A protein surface crowded with charges of both signs poses an awkward chemical problem: each charged group that a binder buries gives up water and needs a partner in return. This site on a DUF7673 family protein from Gammaproteobacteria mixes lysines, arginines and carboxylates with a few hydrophobic side chains. The binder is an antibody Fv. All structures here are computed, and each effect comes from comparing predicted interfaces rather than from measurement.

Target: MATQPNQQSNRKQAQALVRSLVDLAMGDTGAASAAAQVLLSCYDGSSFHLCIRDMCVLDKQHYQAALLLINLRVLDGIEPQELFDDYKLFPKIAERWKDHLHYQVRGNDHG

Starting design: VH: EVKLHQSGAELVNPGASVKISCKAPGYNPKDDYTEWVKQRPGHGLEWIGEIEQPKGSPNYNEKFKDKATFTADTSSNTAYMQLSSLTSDDSAVYYCAKNALIYWGQGTTVTVSS VL: DIELTQSPSSMYASLGERVTITCKASQDINNNLNWFQQKPGKSPKTLIYHSSFLFDGVPSRFSGSGSGQDYSLIISSLEFEDMGIYYCLQERTSSFTFGGGTKLELK

Computed backbone of the complex, before any changes:
Amino acid sequence: MATQPNQQSNRKQAQALVRSLVDLAMGDTGAASAAAQVLLSCYDGSSFHLCIRDMCVLDKQHYQAALLLINLRVLDGIEPQELFDDYKLFPKIAERWKDHLHYQVRGNDHG
Amino acid sequence: EVKLHQSGAELVNPGASVKISCKAPGYNPKDDYTEWVKQRPGHGLEWIGEIEQPKGSPNYNEKFKDKATFTADTSSNTAYMQLSSLTSDDSAVYYCAKNALIYWGQGTTVTVSS
Amino acid sequence: DIELTQSPSSMYASLGERVTITCKASQDINNNLNWFQQKPGKSPKTLIYHSSFLFDGVPSRFSGSGSGQDYSLIISSLEFEDMGIYYCLQERTSSFTFGGGTKLELK
């Protein structure tokens, strides 16, 4: 892994990739739901369930961003809201999209 | 559809306290914040602060830090705001809101008698 | 605290007109700006979040734009149901602030 100066540069790069996915999810394109499904499945995996087919409509740039985010979530436990300057945005994205995605309500079970 | 229900209107004496409730049955998001907002005629909307459940960590607007106290009861999915040492400036409609101000309660009118 | 200045404080407009309401922040808020509508006797309703993102169920005649310190809410063709007071809110810091509001009335 890189030194501390490269660690800050890597974080800025990860933040930019999350931003690009957020911008896609908030647009009107046919790939918006795919970006939202990736973001929200990393944000709240108990409720949002990404499948491989969801990613098929992403262009190369956004697909590569999604893979990095998944890698960060799986290997490092880093959630996308930790890489974004507006911590209140992800609850809003979740409410915007939950009726349009692979989403399941979990009762009071937080585990 | 999420429905927030606030407790009813209050008519109170100066110097007293009042406790407003905000119930959101069946709503348990990942990030569960209850926001509190004040509205006086001619003064628009003012953000009082928020409380996160189940952690119970409040975050107050500095202007209201000595006026408002937030609590929550996770088992009943109810948040509370207590207003203390009431004066005529505290007469207002108070709203709760959930999930980053997406869902709003109906408002609670507090009137402090002169 | 970040101050939000809304303009105008009130306005009259006719049905079908394009309406623009502005919100100016005292510092860069990096698109952390929301717009709300409040009708008389009702609770506020979210219209737009993160400067330009339309909330689900909000009519497409509403749009938001801006960056940095300068933001706008646009109603492309005013309808009768759009009467009310419009507020901006910044979430850039942990201490949120509302703009002063803009009252929109039918001419």

Numbering runs sequentially along each chain. Antibody residues are marked heavy or light, and unmarked residues belong to the target. At the start, heavy E35 and heavy E50 pair with K88, light E91 pairs with K92, and heavy tyrosines hydrogen-bond to E95. Light aromatics cover the helical residues V22, M26 and L89.

The first mutant is light S52N/R92L. The CDR-L2 serine has no steady contact, while the CDR-L3 arginine forms a salt bridge with D85. The pair is predicted to impair binding, so the starting design remains the parent sequence. Leucine rests against D85, and heavy Y27 loses E95. Pure hydrocarbon is probably a poor neighbour for a carboxylate, though either substitution could contribute.

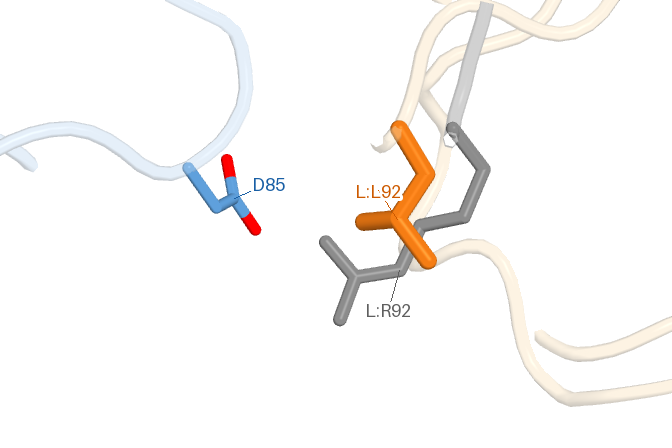
Light R92L beside D85, with the old side chain gray, the new one orange and target residues blue. Dashes in these pictures mark polar contacts in a single prediction; some don't hold up in repeat predictions, and the text doesn't count them.

Light Y49W/F96Y changes a framework tyrosine lying against M26, L89 and K92, and a CDR-L3 phenylalanine touching K88. Predicted binding is severely impaired. The antibody cannot be placed reliably, so crowding by the larger side chains is only a guess.

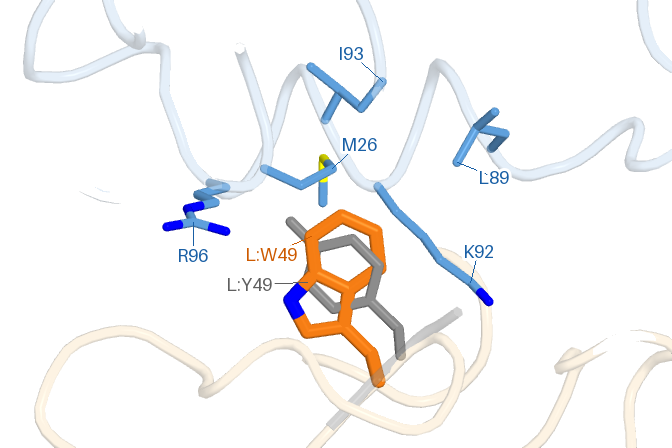
Light Y49W with M26, L89, K92, I93 and R96.

In light N30D/F53I, the original CDR-L1 asparagine grazes D85, and the CDR-L2 phenylalanine covers V22 and M26. This mutant is predicted to impair binding. Aspartate gains a salt bridge to R19, but isoleucine meets R96 instead of the hydrophobic patch, and light N32 and heavy Y27 lose contacts. Uncovering the patch may cost more than the ion pair returns.

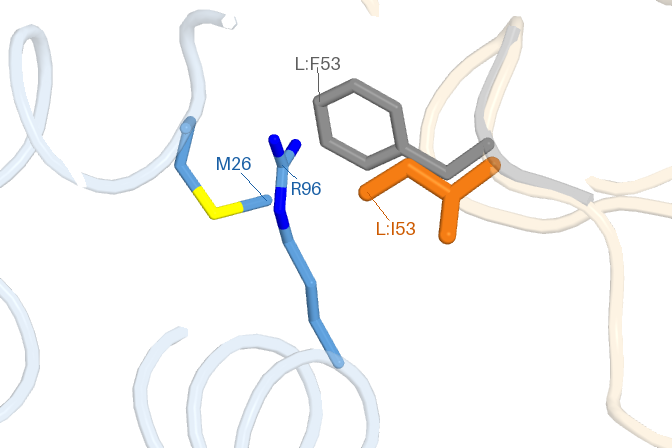
Light F53I with M26 and R96, the old binder superimposed on the new pose.

Heavy P29L with light F53I combines the same replacement over V22 and M26 with that of a CDR-H1 proline lacking steady contacts. A large impairment of binding is predicted, with no dependable pose. Losing proline might loosen the loop, but contacts cannot settle this.

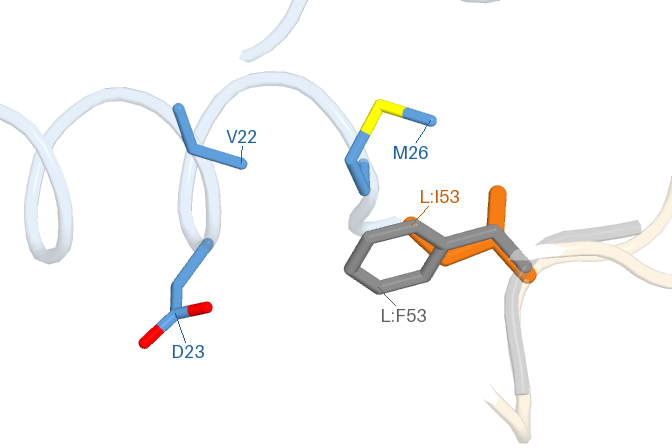
Light F53I overlaid on the parent pose, near V22, D23 and M26.

Heavy Y33M with light N34K alters a CDR-H1 ring against K88 and a CDR-L1 amide hydrogen-bonded to K92. Together they are predicted to impair binding greatly. The arrangement is uncertain, although a new lysine facing K92 would plausibly be repelled.

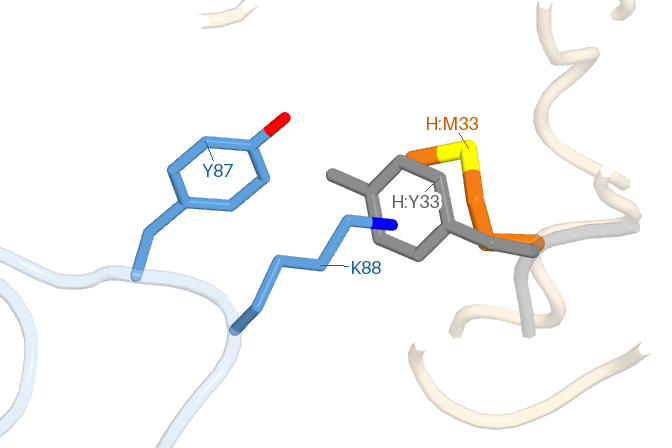
Heavy Y33M overlaid on the parent pose, near Y87 and K88.

Next comes heavy A100Y with light F53L. The CDR-H3 alanine fits against K88 and K92, and the phenylalanine against V22 and M26. Modelled binding is impaired. Tyrosine touches K88 and P91, heavy I102 loses K92, and leucine keeps M26 but exchanges V22 for R96. New hydrogen bonds from light N32 apparently fail to offset the altered packing.

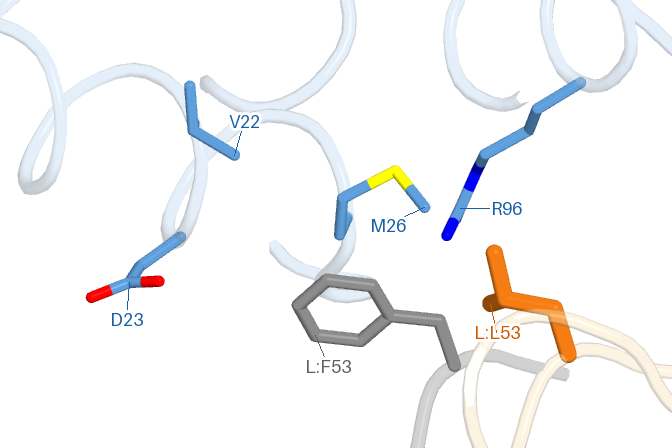
Light F53L with V22, D23, M26 and R96.

Heavy Y33S with light F53T puts small hydroxyl-bearing residues in place of the rings on K88 and on V22 and M26. This is predicted to impair binding sharply. No trustworthy complex emerges; lost aromatic surface is a reasonable suspicion.

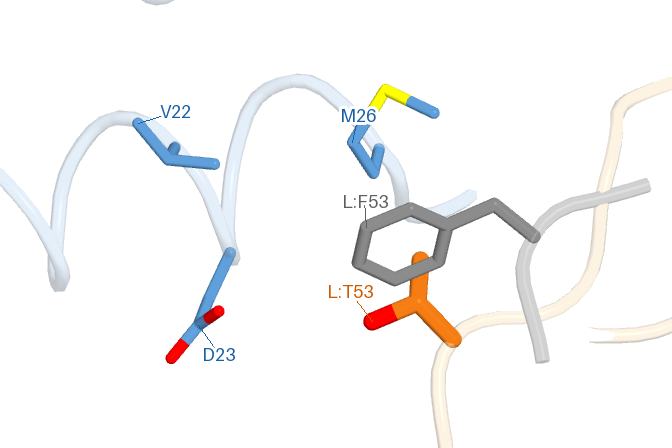
Light F53T with V22, D23 and M26.

Heavy A100S with light F53L revisits the alanine beside K88 and K92 and the ring over V22 and M26. The prediction is impaired binding. Serine only brushes the lysines, leucine again trades V22 for R96, and light Y49 loses L89. Both leucine mutants also detach heavy Y27 from E95. A flat ring may suit the patch better, though light F53L is never tested alone.

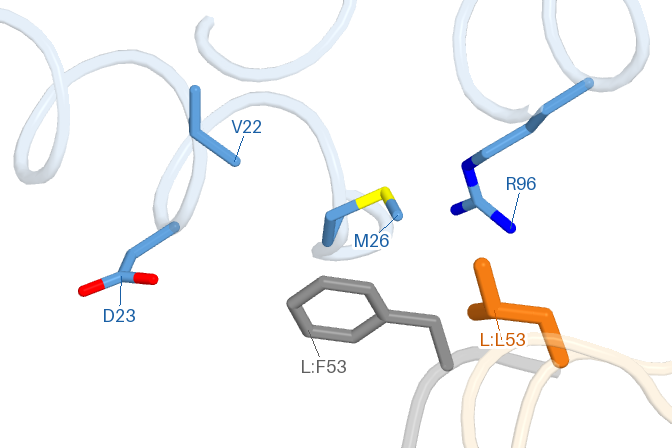
Light F53L among V22, D23, M26 and R96.

Light Y49F/F96I removes the hydroxyl from the ring on M26, L89 and K92, and replaces the ring on K88 with a branched chain. The combination is predicted to impair binding severely. Without a reliable structure, the two effects cannot be separated.

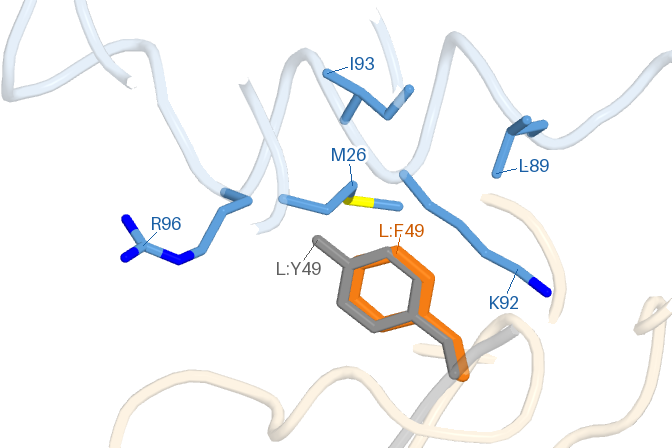
Light Y49F with M26, L89, K92, I93 and R96.

Heavy Y103F with light D56Y changes a CDR-H3 tyrosine hydrogen-bonded to E95 and a CDR-L2 aspartate skimming R96 and H100. Computed binding is greatly impaired, and the pose is unresolved. Phenylalanine cannot donate that hydrogen bond, and tyrosine offers R96 no negative charge; either loss could matter.

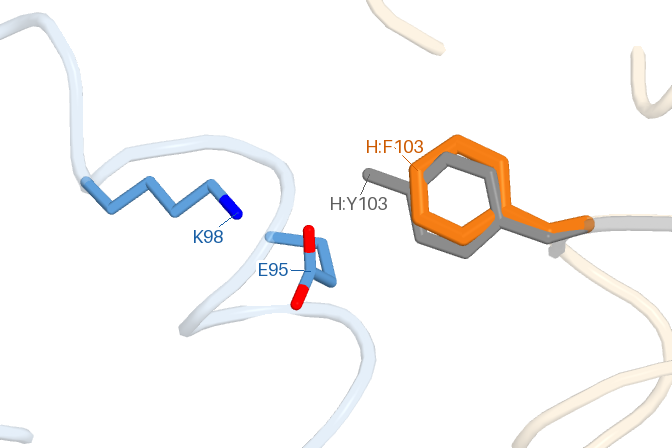
Heavy Y103F overlaid on the parent pose, near E95 and K98.

Heavy N28D with light Y49Q replaces a CDR-H1 hydrogen-bond partner of N108 and the ring on M26, L89 and K92. These substitutions are predicted to impair binding strongly, leaving the parent sequence unchanged. New contacts cannot be assigned, but glutamine seems a poor cover for hydrophobic side chains.

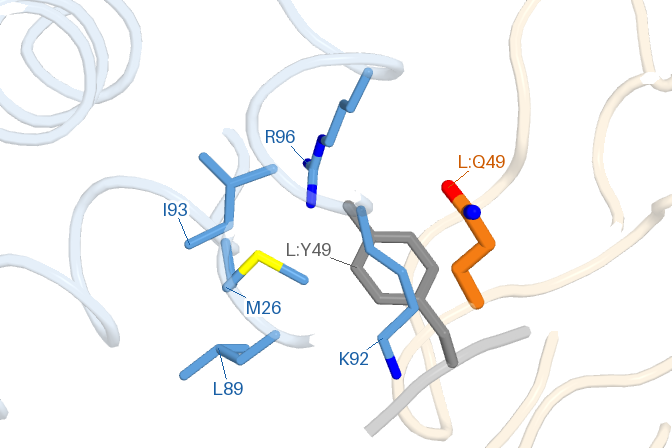
Light Y49Q with M26, L89, K92, I93 and R96.

Heavy D31G with light Y49F removes a CDR-H1 side chain hydrogen-bonded to Y43 and the hydroxyl of the ring on M26, L89 and K92. The mutant is predicted to improve binding and becomes the parent sequence. Glycine scarcely reaches Y43 and P91, but the heavy K30 backbone now bonds to Y43. Phenylalanine keeps the old contacts and adds I93 and R96, while light F55 settles against E95 and R96. The less polar ring probably seats better on these helices. In hindsight, light F96I is the likelier cause of the trouble with light Y49F/F96I.

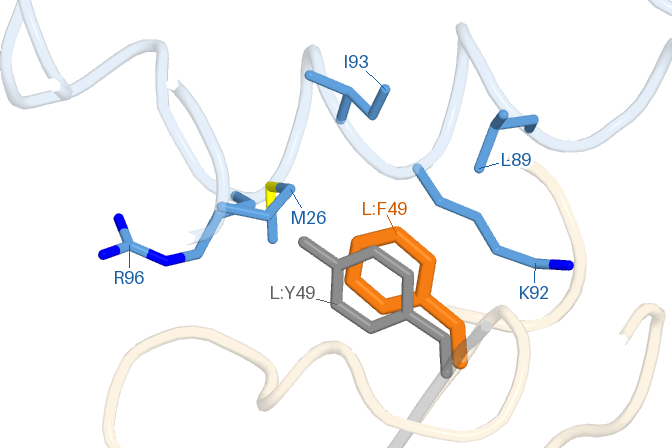
Light Y49F among M26, L89, K92, I93 and R96.

On this background, heavy Y103I with light F55L replaces a tyrosine now hydrogen-bonded to E95 and K98 and the CDR-L2 ring on E95 and R96. The pair is predicted to impair binding. Isoleucine touches E95 without hydrogen bonding, leucine hardly meets R96, and heavy Y33 and heavy E50 lose contacts with Y87. Aliphatic chains seem to lack the polarity and reach useful here.

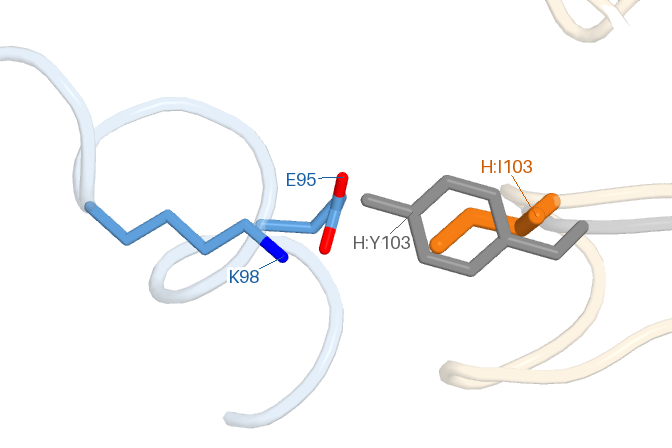
Heavy Y103I with E95 and K98.

Heavy Y33I/I102R changes the ring against Y87 and K88 and a CDR-H3 isoleucine against K92 and E95. Binding is predicted to be severely impaired, with no credible pose. Arginine could pair with E95 but might repel K92, and the aromatic surface of heavy Y33 is again missing.

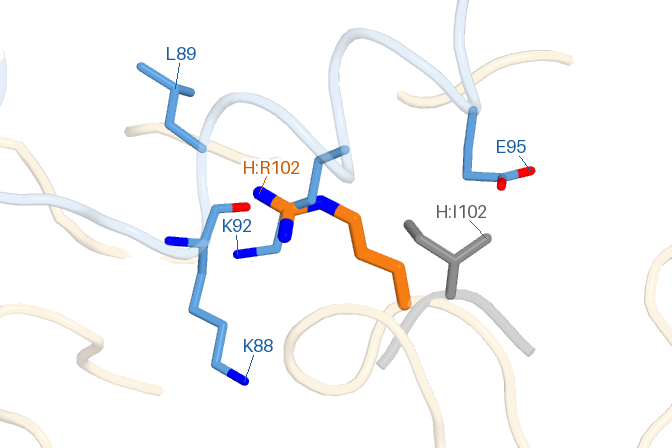
Heavy I102R overlaid on the parent pose, near K88, L89, K92 and E95.

Heavy P29N with light N34R exchanges a proline now grazing E95 and the amide bonded to K92. The model predicts greatly impaired binding and leaves the geometry in doubt. As with lysine at this light position, positive charge beside K92 is a plausible cause, although the proline is also lost.

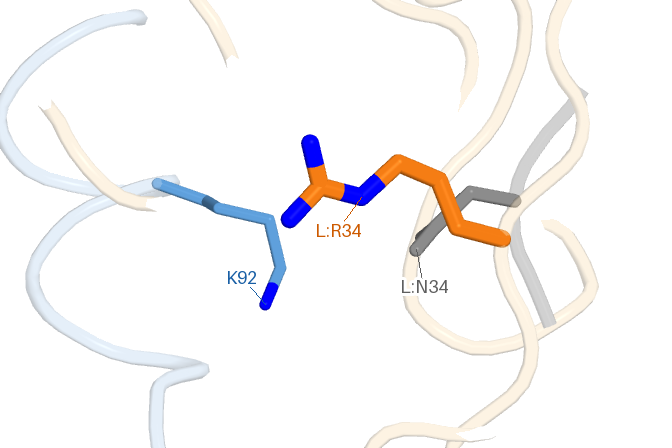
Light N34R beside K92.

Heavy G31D with light R92H restores aspartate where glycine skims Y43 and P91, and replaces the arginine paired with D85. This is predicted to improve binding, and both substitutions are kept. Aspartate regains its hydrogen bond to Y43 and lies against P91, while the heavy K30 backbone bond disappears. Histidine only brushes D85, but light N30 and light N32 now hydrogen-bond to it. The salt bridge thus appears dispensable when other polar partners take over, which is not seen with leucine.

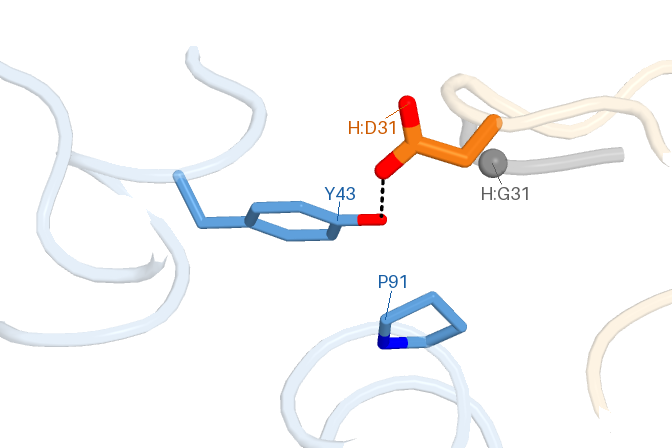
Heavy G31D with Y43 and P91.

The best design overall is this mutant: VH: EVKLHQSGAELVNPGASVKISCKAPGYNPKDDYTEWVKQRPGHGLEWIGEIEQPKGSPNYNEKFKDKATFTADTSSNTAYMQLSSLTSDDSAVYYCAKNALIYWGQGTTVTVSS VL: DIELTQSPSSMYASLGERVTITCKASQDINNNLNWFQQKPGKSPKTLIFHSSFLFDGVPSRFSGSGSGQDYSLIISSLEFEDMGIYYCLQEHTSSFTFGGGTKLELK

Because heavy D31 is restored, it differs from the start only by light Y49F/R92H. Together these are predicted to improve binding greatly, with a confidently modelled interface.

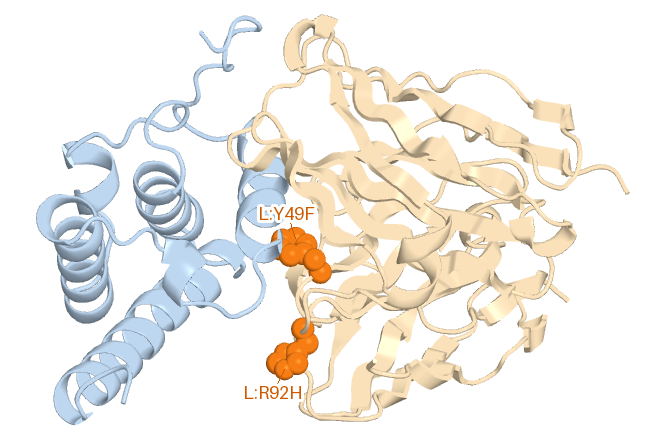
The whole final complex, with the target pale blue, the binder pale orange and light Y49F/R92H as orange spheres.

For this target, the predictions favor a binder that surrounds K88 and K92 with both charge and packing. Heavy E35, heavy E50 and light E91 supply carboxylates, while small heavy A100, aliphatic heavy I102 and aromatic light F96 lie against the lysines, and the ring of heavy Y33 meets Y87. The patch of V22, M26, L89 and I93 favors nonpolar rings at light F49 and light F53. E95 takes hydrogen bonds from heavy Y27 and heavy Y103, and R96 takes a ring and a carboxylate from light F55 and light D56. Around these, heavy K30 pairs with E79, heavy D31 bonds to Y43, and D85 accepts neutral amides from light N30 and light N32.

Since every mutant carries two substitutions, warnings about single positions remain inferences. The predictions argue against positive charge near K92, against tryptophan or glutamine in place of light F49, against removing the hydroxyl of heavy Y103, and against trading interface rings for aliphatic or small polar side chains.